Fitting an antibody to an acidic patch on a DUF718 protein

The surface we are looking at is mostly one face of a helix, together with the loop leading into it, a bit of a second helix and a nearby strand and turn. It is rich in acidic side chains, with basic and hydrophobic ones among them. It belongs to a DUF718 domain-containing protein from Alphaproteobacteria, and our binder is an antibody Fv. All the structures and changes in binding you will see are computed, not measured.

Here is the target: MAGFISTVRFLVKEECVDEFIRMHNSPDGINQKGIGIKQYMTQTGDRTFTWIGLFESEDQIAGLRPHLVGELDKIRDLLDEISSEVGLTDPASGPVIWTS

And here is the starting antibody: VH: QVQLVESGPGLVQPSQSLSITCTVSGFSLTKHLIHWVRQSPGKGLEWLGVIFAAGSLDYNAAFISRLSITKDNSKSQVFFKMNSLQPNDTAVYYCDRGRSDKDKAAYWGQGTLVTVSA VL: DVLMTQSPLSLPVSLGDQASISCRSSQTVANRLGNYQLEWYLQKPGQSPKLLIYKASNRAYGVPDRFSGSGSGTDFTLKISRVEAEDLGVYYCFQNDPTSFTFGGGTKLEIK

Here is the predicted structure of the unmutated complex.
């Protein structure tokens, strides 16, 4: 059961939206290697996406961070800056305070 | 004015490789993906593969073992190579600019006929 | 793999008739932000395909209003309200989605 959730928001370059979607749906693509967590990539607007990772704990994230950064590195060229203050990615994470 | 033009060899002997160049103008290959499609005589359209704006590739599973697509953004050219041609690979080969959500039109080359001798 | 099945394979008509062409997908066509990623093309003899409809129901630039597209999920329809000679040719549906780029088998619209 997830005890900790992490999210990352992205703004994808207009010309790269289809490529971004394909890379997350290709057998050889992004986040296809099993790492023991459930992940989602959801499209929230024309060029906006949110990655969601379900972790048992914050410690699990620390152990997986090198892999997760490596996967992010594969898509950096497809991203626009969200803003000068936020940069390419907008992470947020925290403990689960309720589940149904 | 958006234009795509395929340039190919016309005639290929069995078991040889096919190379076709798609030369584009009026847009940048860094901003648009390019599909490759073929049509055998009297048959329907068959999607072969795509090269995306940032360079990712996807191929029709039936062709993946013998097809490669590359491009040179600075020359505005996309390169299509298919190995081990047989007579049933005789077709008109097209490159086309993929449609994005903002496009209200599609842009195709006129196609190039490739005949594989029997 | 997604299969796109068109019917009929051949549709003989008289000029001025209404025509209806069906496209059925083996899986739900991708619906991104309320838009089905389904297109219709017309290929006239000796020509490259020309876009008629995008996102299932939007007419492409320069396409007459006698062409209309509809449908959802797995079932899509192209209608021509009054067939003209310039409409003759082969119609293809296409799934324009990066997870499954696929053409239908085609429907030939011809004079009976």

Antibody residues carry HC or LC, for heavy or light chain, and are numbered sequentially along each chain rather than by an antibody scheme. Unlabelled residues belong to the target. Each trial is compared with the parent sequence, the best design up to that point.

Trial 1 makes HC L33M and HC D101R. The leucine only grazes D18, and the aspartate has no steady partner. Adding these mutations should make binding tighter, so both are carried forward. The methionine now packs on D18 and the arginine on V17. Longer reach may help, as may swapping a negative charge for a positive one near an acidic surface, but we can't divide the credit.

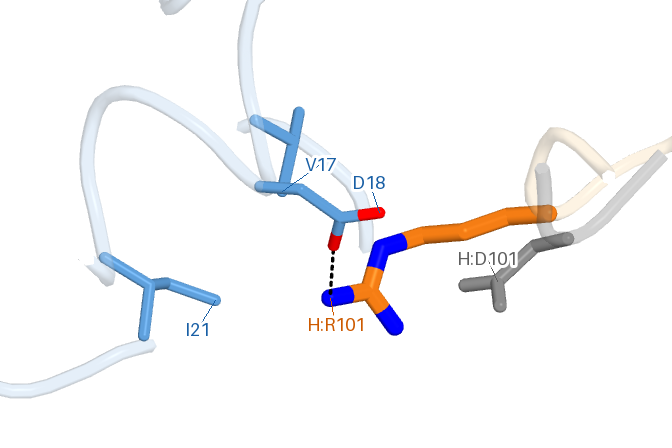
HC D101R is shown near V17, D18 and I21, with the old side chain in gray, the new one in orange and the target's residues in blue. The close-ups each come from a single predicted structure, whose polar contacts are dashed; only those that persist from model to model count as bonds in the text.

Trial 2 pairs HC A54R with HC D58A. The alanine makes a backbone hydrogen bond to E19, and the aspartate packs on R22. For this variant, predicted affinity rises relative to the parent sequence, and we keep both. HC R54 retains the backbone bond, packs on C16, E19 and L78, and forms salt bridges with E15 and D77, while HC A58 still meets R22. Arginine's long stem and charged tip plausibly gain enough here to offset the like charge of nearby K13.

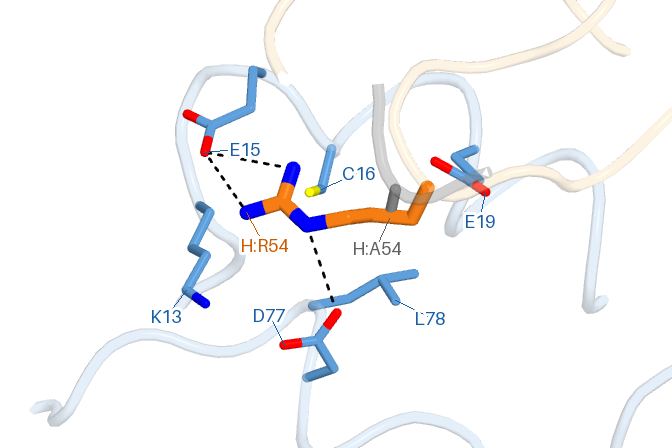
HC A54R is shown among K13, E15, C16, E19, D77 and L78.

Trial 3 tries HC L57Y and LC P98R. The leucine brushes R22, while the proline packs on D18, I21 and R22 and makes a backbone hydrogen bond to R22. This mutant should bind far less avidly than the parent sequence. No reliable complex emerges, so I can only suggest that a long, positive side chain fits poorly in the proline's place beside R22.

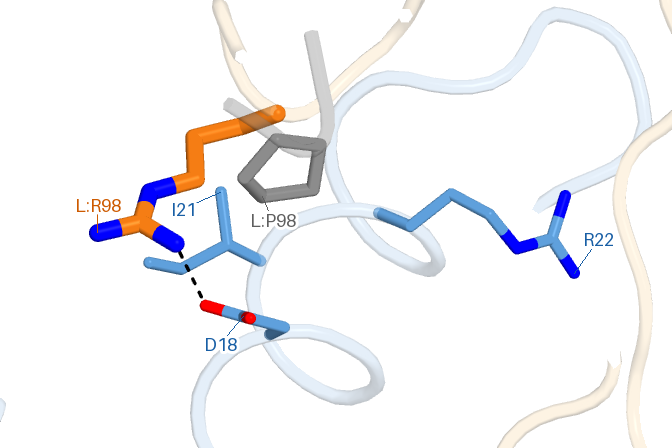
LC P98R is shown with D18, I21 and R22.

Trial 4 brings HC S56R and LC T99R. The serine packs on E19 and hydrogen bonds to it through both side chain and backbone, and the threonine rests on N25. I'd call this pair about neutral for predicted binding, and the parent sequence stays. HC R56 forms salt bridges with E19 and D77 and reaches M23, K74 and L78, while LC R99 stays on N25. But HC R54 loses its bridge to D77, so the neighbouring arginines may be competing for one partner.

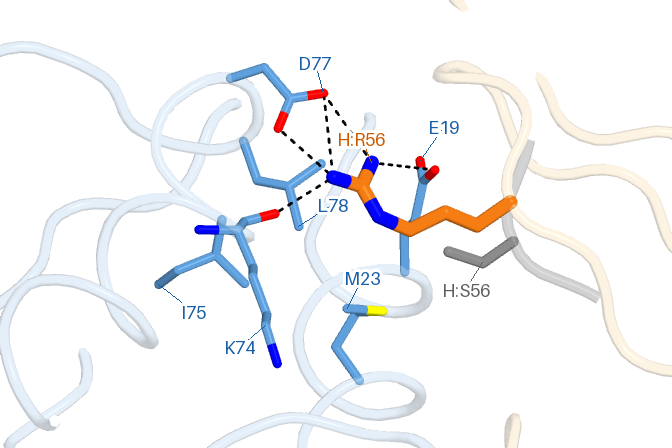
HC S56R is shown with E19, M23, K74, D77 and L78.

Trial 5 makes HC T30I and HC A53S. Both old residues lightly touch E15, and the alanine also grazes E19. Adding these should tighten binding, and both enter the parent sequence. The isoleucine still hardly engages, but the serine hydrogen bonds to E19 and to the backbone of E15. That small hydroxyl is the likelier contributor, though it isn't tested alone. HC K102 meanwhile loses its salt bridge to E14.

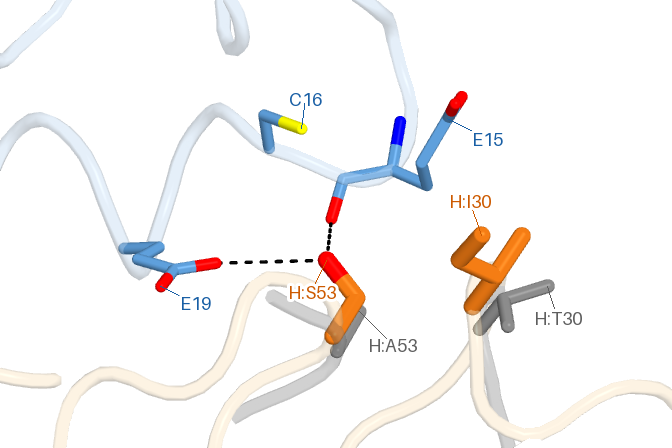
HC A53S and HC T30I are shown with E15, C16 and E19.

Trial 6 combines HC F52W and HC K102N. The phenylalanine lies across D18, E19 and R22, and the lysine packs on E14. Here predicted affinity falls steeply. The antibody docks differently, with the tryptophan over at S84 through G87 and the asparagine without a steady partner. Perhaps the larger ring sits badly at the original site.

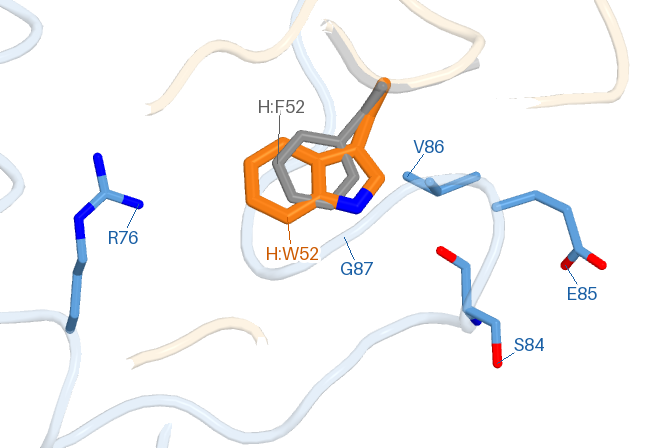
HC F52W is shown with R76, S84, E85, V86 and G87.

Trial 7 tests LC L33K and LC P98G. The leucine packs on Q43 and G45, and the proline on D18, I21 and R22. The mutant should bind much less avidly than the parent sequence. The model can't place it with confidence. Glycine gives up proline's packing surface and stiffness, and lysine puts a charge where leucine had none, so either could be responsible.

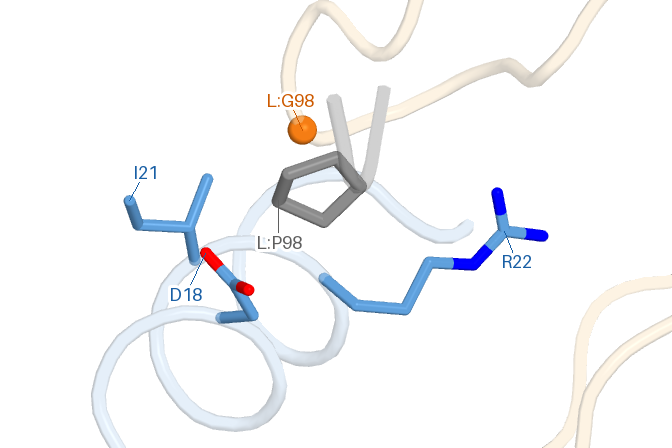
LC P98G is shown with D18, I21 and R22.

Trial 8 makes HC M33A and HC R54H. The methionine rests on D18, and the arginine bridges E15 and D77. I'd call this pair a heavy loser for predicted binding. There is no trustworthy pose to inspect, but both replacements are shorter, and histidine is mostly uncharged, so it is unlikely to sustain those bridges.

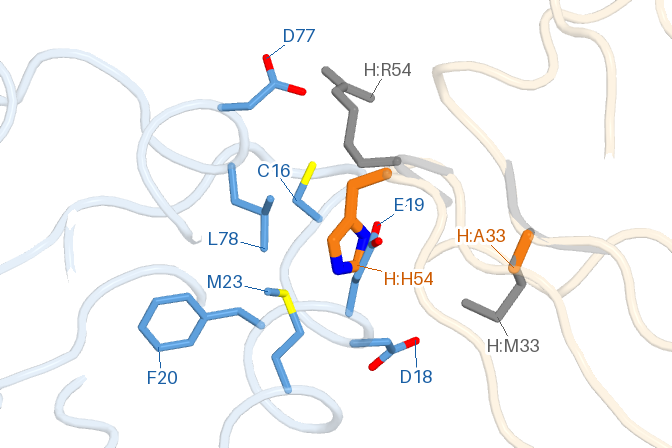
HC R54H and HC M33A are shown with C16, D18, E19, D77 and L78.

Trial 9 tries HC F52K and HC R54I, replacing the ring over D18, E19 and R22 and the arginine between E15 and D77. These mutations should make binding far weaker. The docking is left uncertain. Lysine probably can't supply a ring's flat packing face, and isoleucine has no charge to offer the acids.

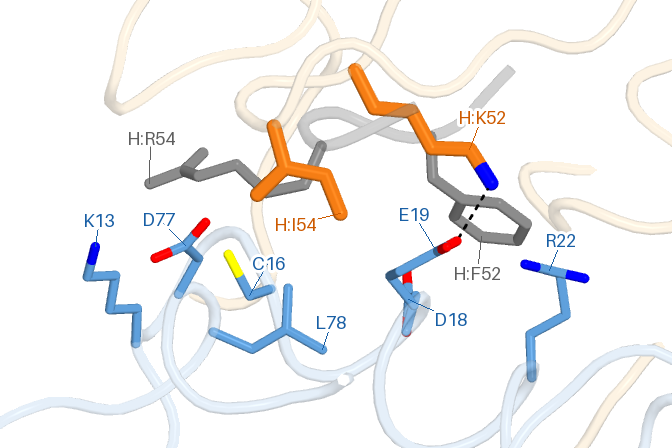
HC R54I and HC F52K are shown with K13, D18, E19, R22, D77 and L78.

Trial 10 pairs HC S56T with HC R101E. The serine hydrogen bonds to E19, and the arginine, in the current parent sequence, packs on V17 and D46 and forms a salt bridge with D46. For this variant, computed affinity drops sharply. The antibody shifts, leaving the threonine just brushing E19 and the glutamate grazing I21 and N25. Repulsion from D46 is a reasonable guess, though threonine's extra methyl may also disturb its loop.

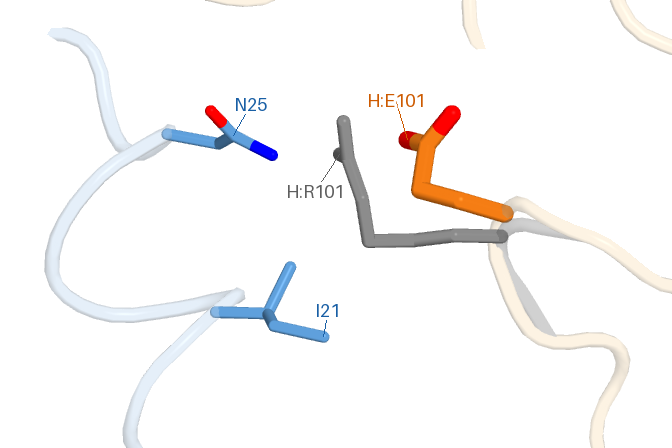
HC R101E is shown with I21 and N25.

Trial 11 takes HC F52W with LC L33N. The phenylalanine covers D18, E19 and R22, and the leucine covers Q43 and G45. This mutant should bind far less avidly. The pose slips, the tryptophan loses E19, and the asparagine keeps only G45. HC S53 also lets go of E19, and HC R54 loses its bridge to E15. With two different partners giving similar results, I suspect the tryptophan's bulk.

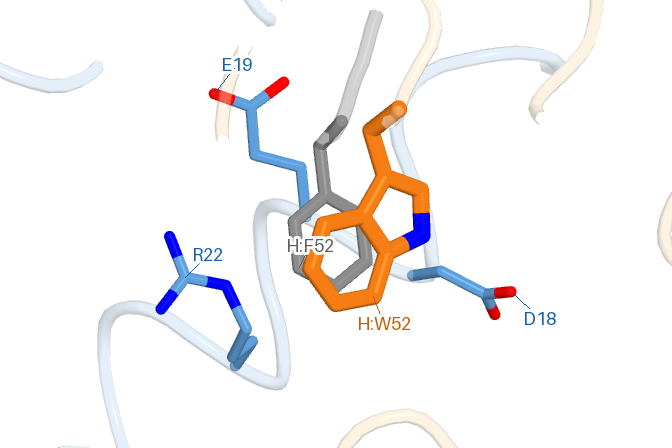
HC F52W is shown with D18, E19 and R22.

Trial 12 makes HC S56A and LC P98V. The serine bonds to E19, and the proline sits against D18, I21 and R22. I'd call this a loser for predicted binding, by a wide margin. Yet valine keeps the proline's contacts, and alanine gives up only the side-chain bond to E19. That bond or proline's rigidity may matter, but the contacts don't explain so large a drop.

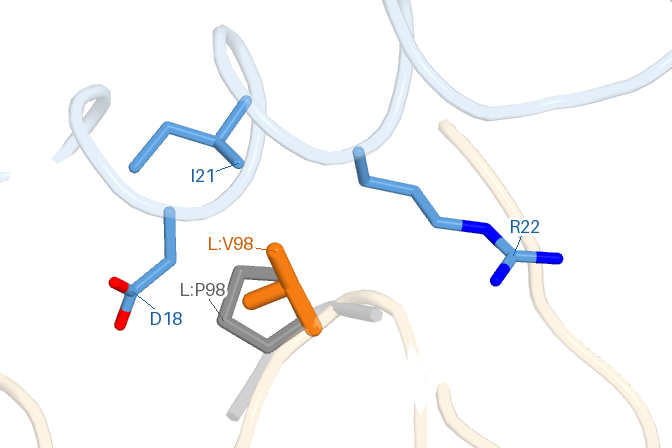
LC P98V is shown with D18, I21 and R22.

Trial 13 tests HC L57G and HC R101Y. The leucine skims R22, and the arginine holds V17 and D46. Adding these should weaken binding. Tyrosine packs on D46 and R47 but can't form the salt bridge. HC K102 regains its bridge to E14, while HC S53, HC G55 and HC S56 each lose a hydrogen bond to E19, possibly because glycine loosens their loop.

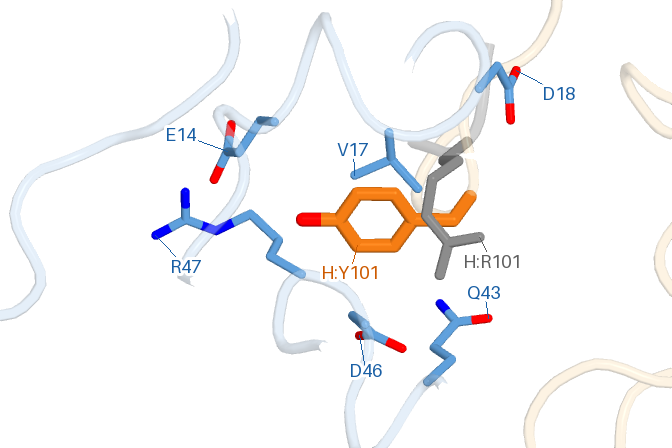
HC R101Y is shown with V17, Q43, D46 and R47.

Trial 14 combines HC F52H and HC R101I, changing the ring on D18, E19 and R22 and the arginine paired with D46. Predicted affinity falls far below that of the parent sequence. No dependable pose is found. A smaller, more polar ring and the missing positive charge are both plausible causes.

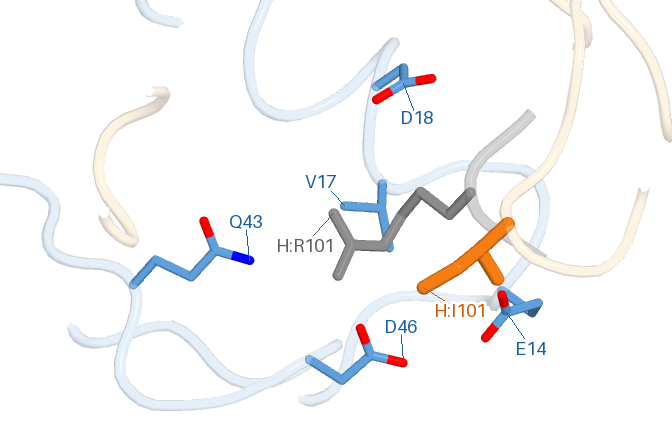
HC R101I is shown with E14, V17, D18, Q43 and D46.

Trial 15 makes HC R54W and HC R101H. The first arginine bridges E15 and D77, and the second bridges D46. The mutant should bind much less avidly. The antibody moves, with tryptophan only grazing E19 and histidine only grazing D46. Rings apparently can't stand in for long, flexible, charged side chains here.

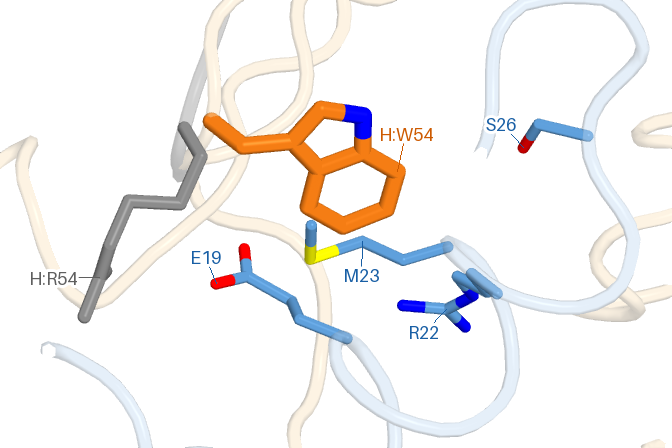
HC R54W is shown with E19, R22, M23 and S26.

Trial 16 tries LC L33E and LC T99V. The leucine packs on Q43 and G45, and the threonine on N25. I'd expect this pair to lose some binding strength. Valine stays on N25, and glutamate gains hydrogen bonds to Q43 and the backbone of D46. But it also brings a negative charge close to D46, which may outweigh those bonds.

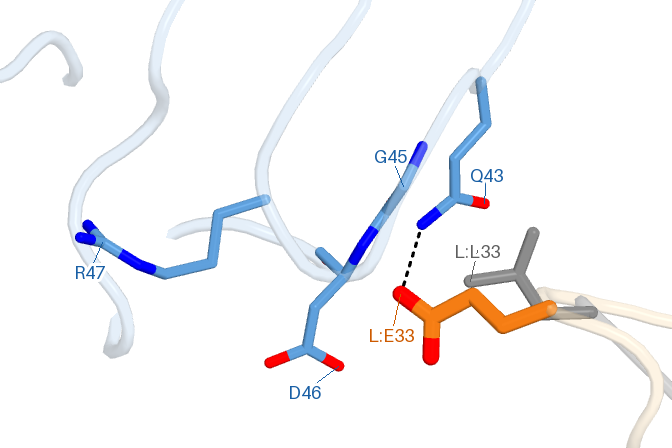
LC L33E is shown with Q43, G45, D46 and R47.

Trial 17 pairs HC A58V with LC T99I. The alanine rests on R22 and the threonine on N25. These mutations should make binding weaker. Both contacts persist, and isoleucine even adds I21, so the contacts offer no clear explanation. Valine might crowd R22, or N25 might prefer a polar neighbour.

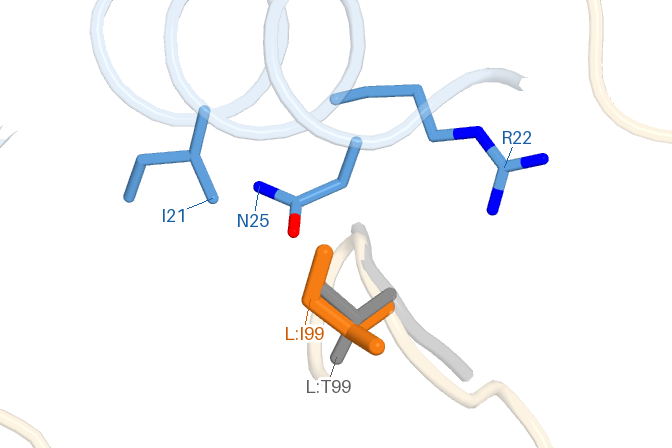
LC T99I is shown with I21, R22 and N25.

The best design overall, then, is the one from trial 5. It carries HC T30I, L33M, A53S, A54R, D58A and D101R, with the light chain unchanged. It is predicted to bind far better than the starting antibody, and its interface is modelled with confidence.

Here is its sequence: VH: QVQLVESGPGLVQPSQSLSITCTVSGFSLIKHMIHWVRQSPGKGLEWLGVIFSRGSLAYNAAFISRLSITKDNSKSQVFFKMNSLQPNDTAVYYCDRGRSRKDKAAYWGQGTLVTVSA VL: DVLMTQSPLSLPVSLGDQASISCRSSQTVANRLGNYQLEWYLQKPGQSPKLLIYKASNRAYGVPDRFSGSGSGTDFTLKISRVEAEDLGVYYCFQNDPTSFTFGGGTKLEIK

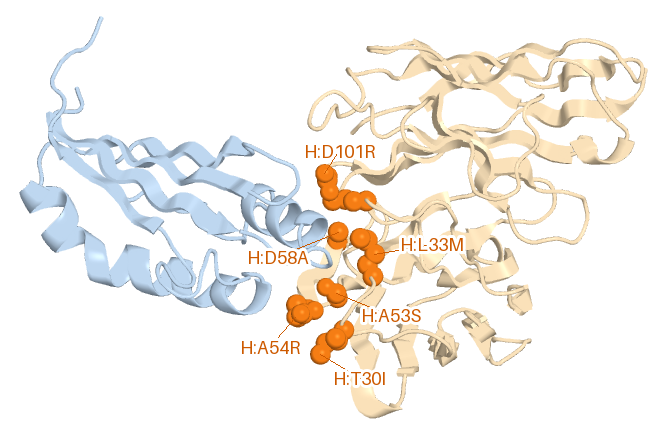
The whole final complex is shown with the target in pale blue, the binder in pale orange and the side chains that differ from the start as orange spheres.

So what does this target want? Every mutation came with a partner, so advice on single positions is an inference. The predictions favor positive charges that each have an acid to reach: arginine at HC 54 for E15 and D77, arginine at HC 101 for D46, and the original HC K31 on E15. They favor a ring of hydrogen bonds around E19, from serines at HC 53 and HC 56 and the backbone of HC 54 through HC 56. Arginine at HC 56 looks tolerated, with no evident gain.

Along the helix, the predictions favor close packing by phenylalanine at HC 52, proline at LC 98 and methionine at HC 33, with a small alanine at HC 58 and threonine at LC 99. Over Q43 and G45, they favor leucine at LC 33. They argue against acidic side chains near D46, replacing the arginine at HC 54 or HC 101, resizing the ring at HC 52, and giving up the proline, even for a residue that appears to make the same contacts.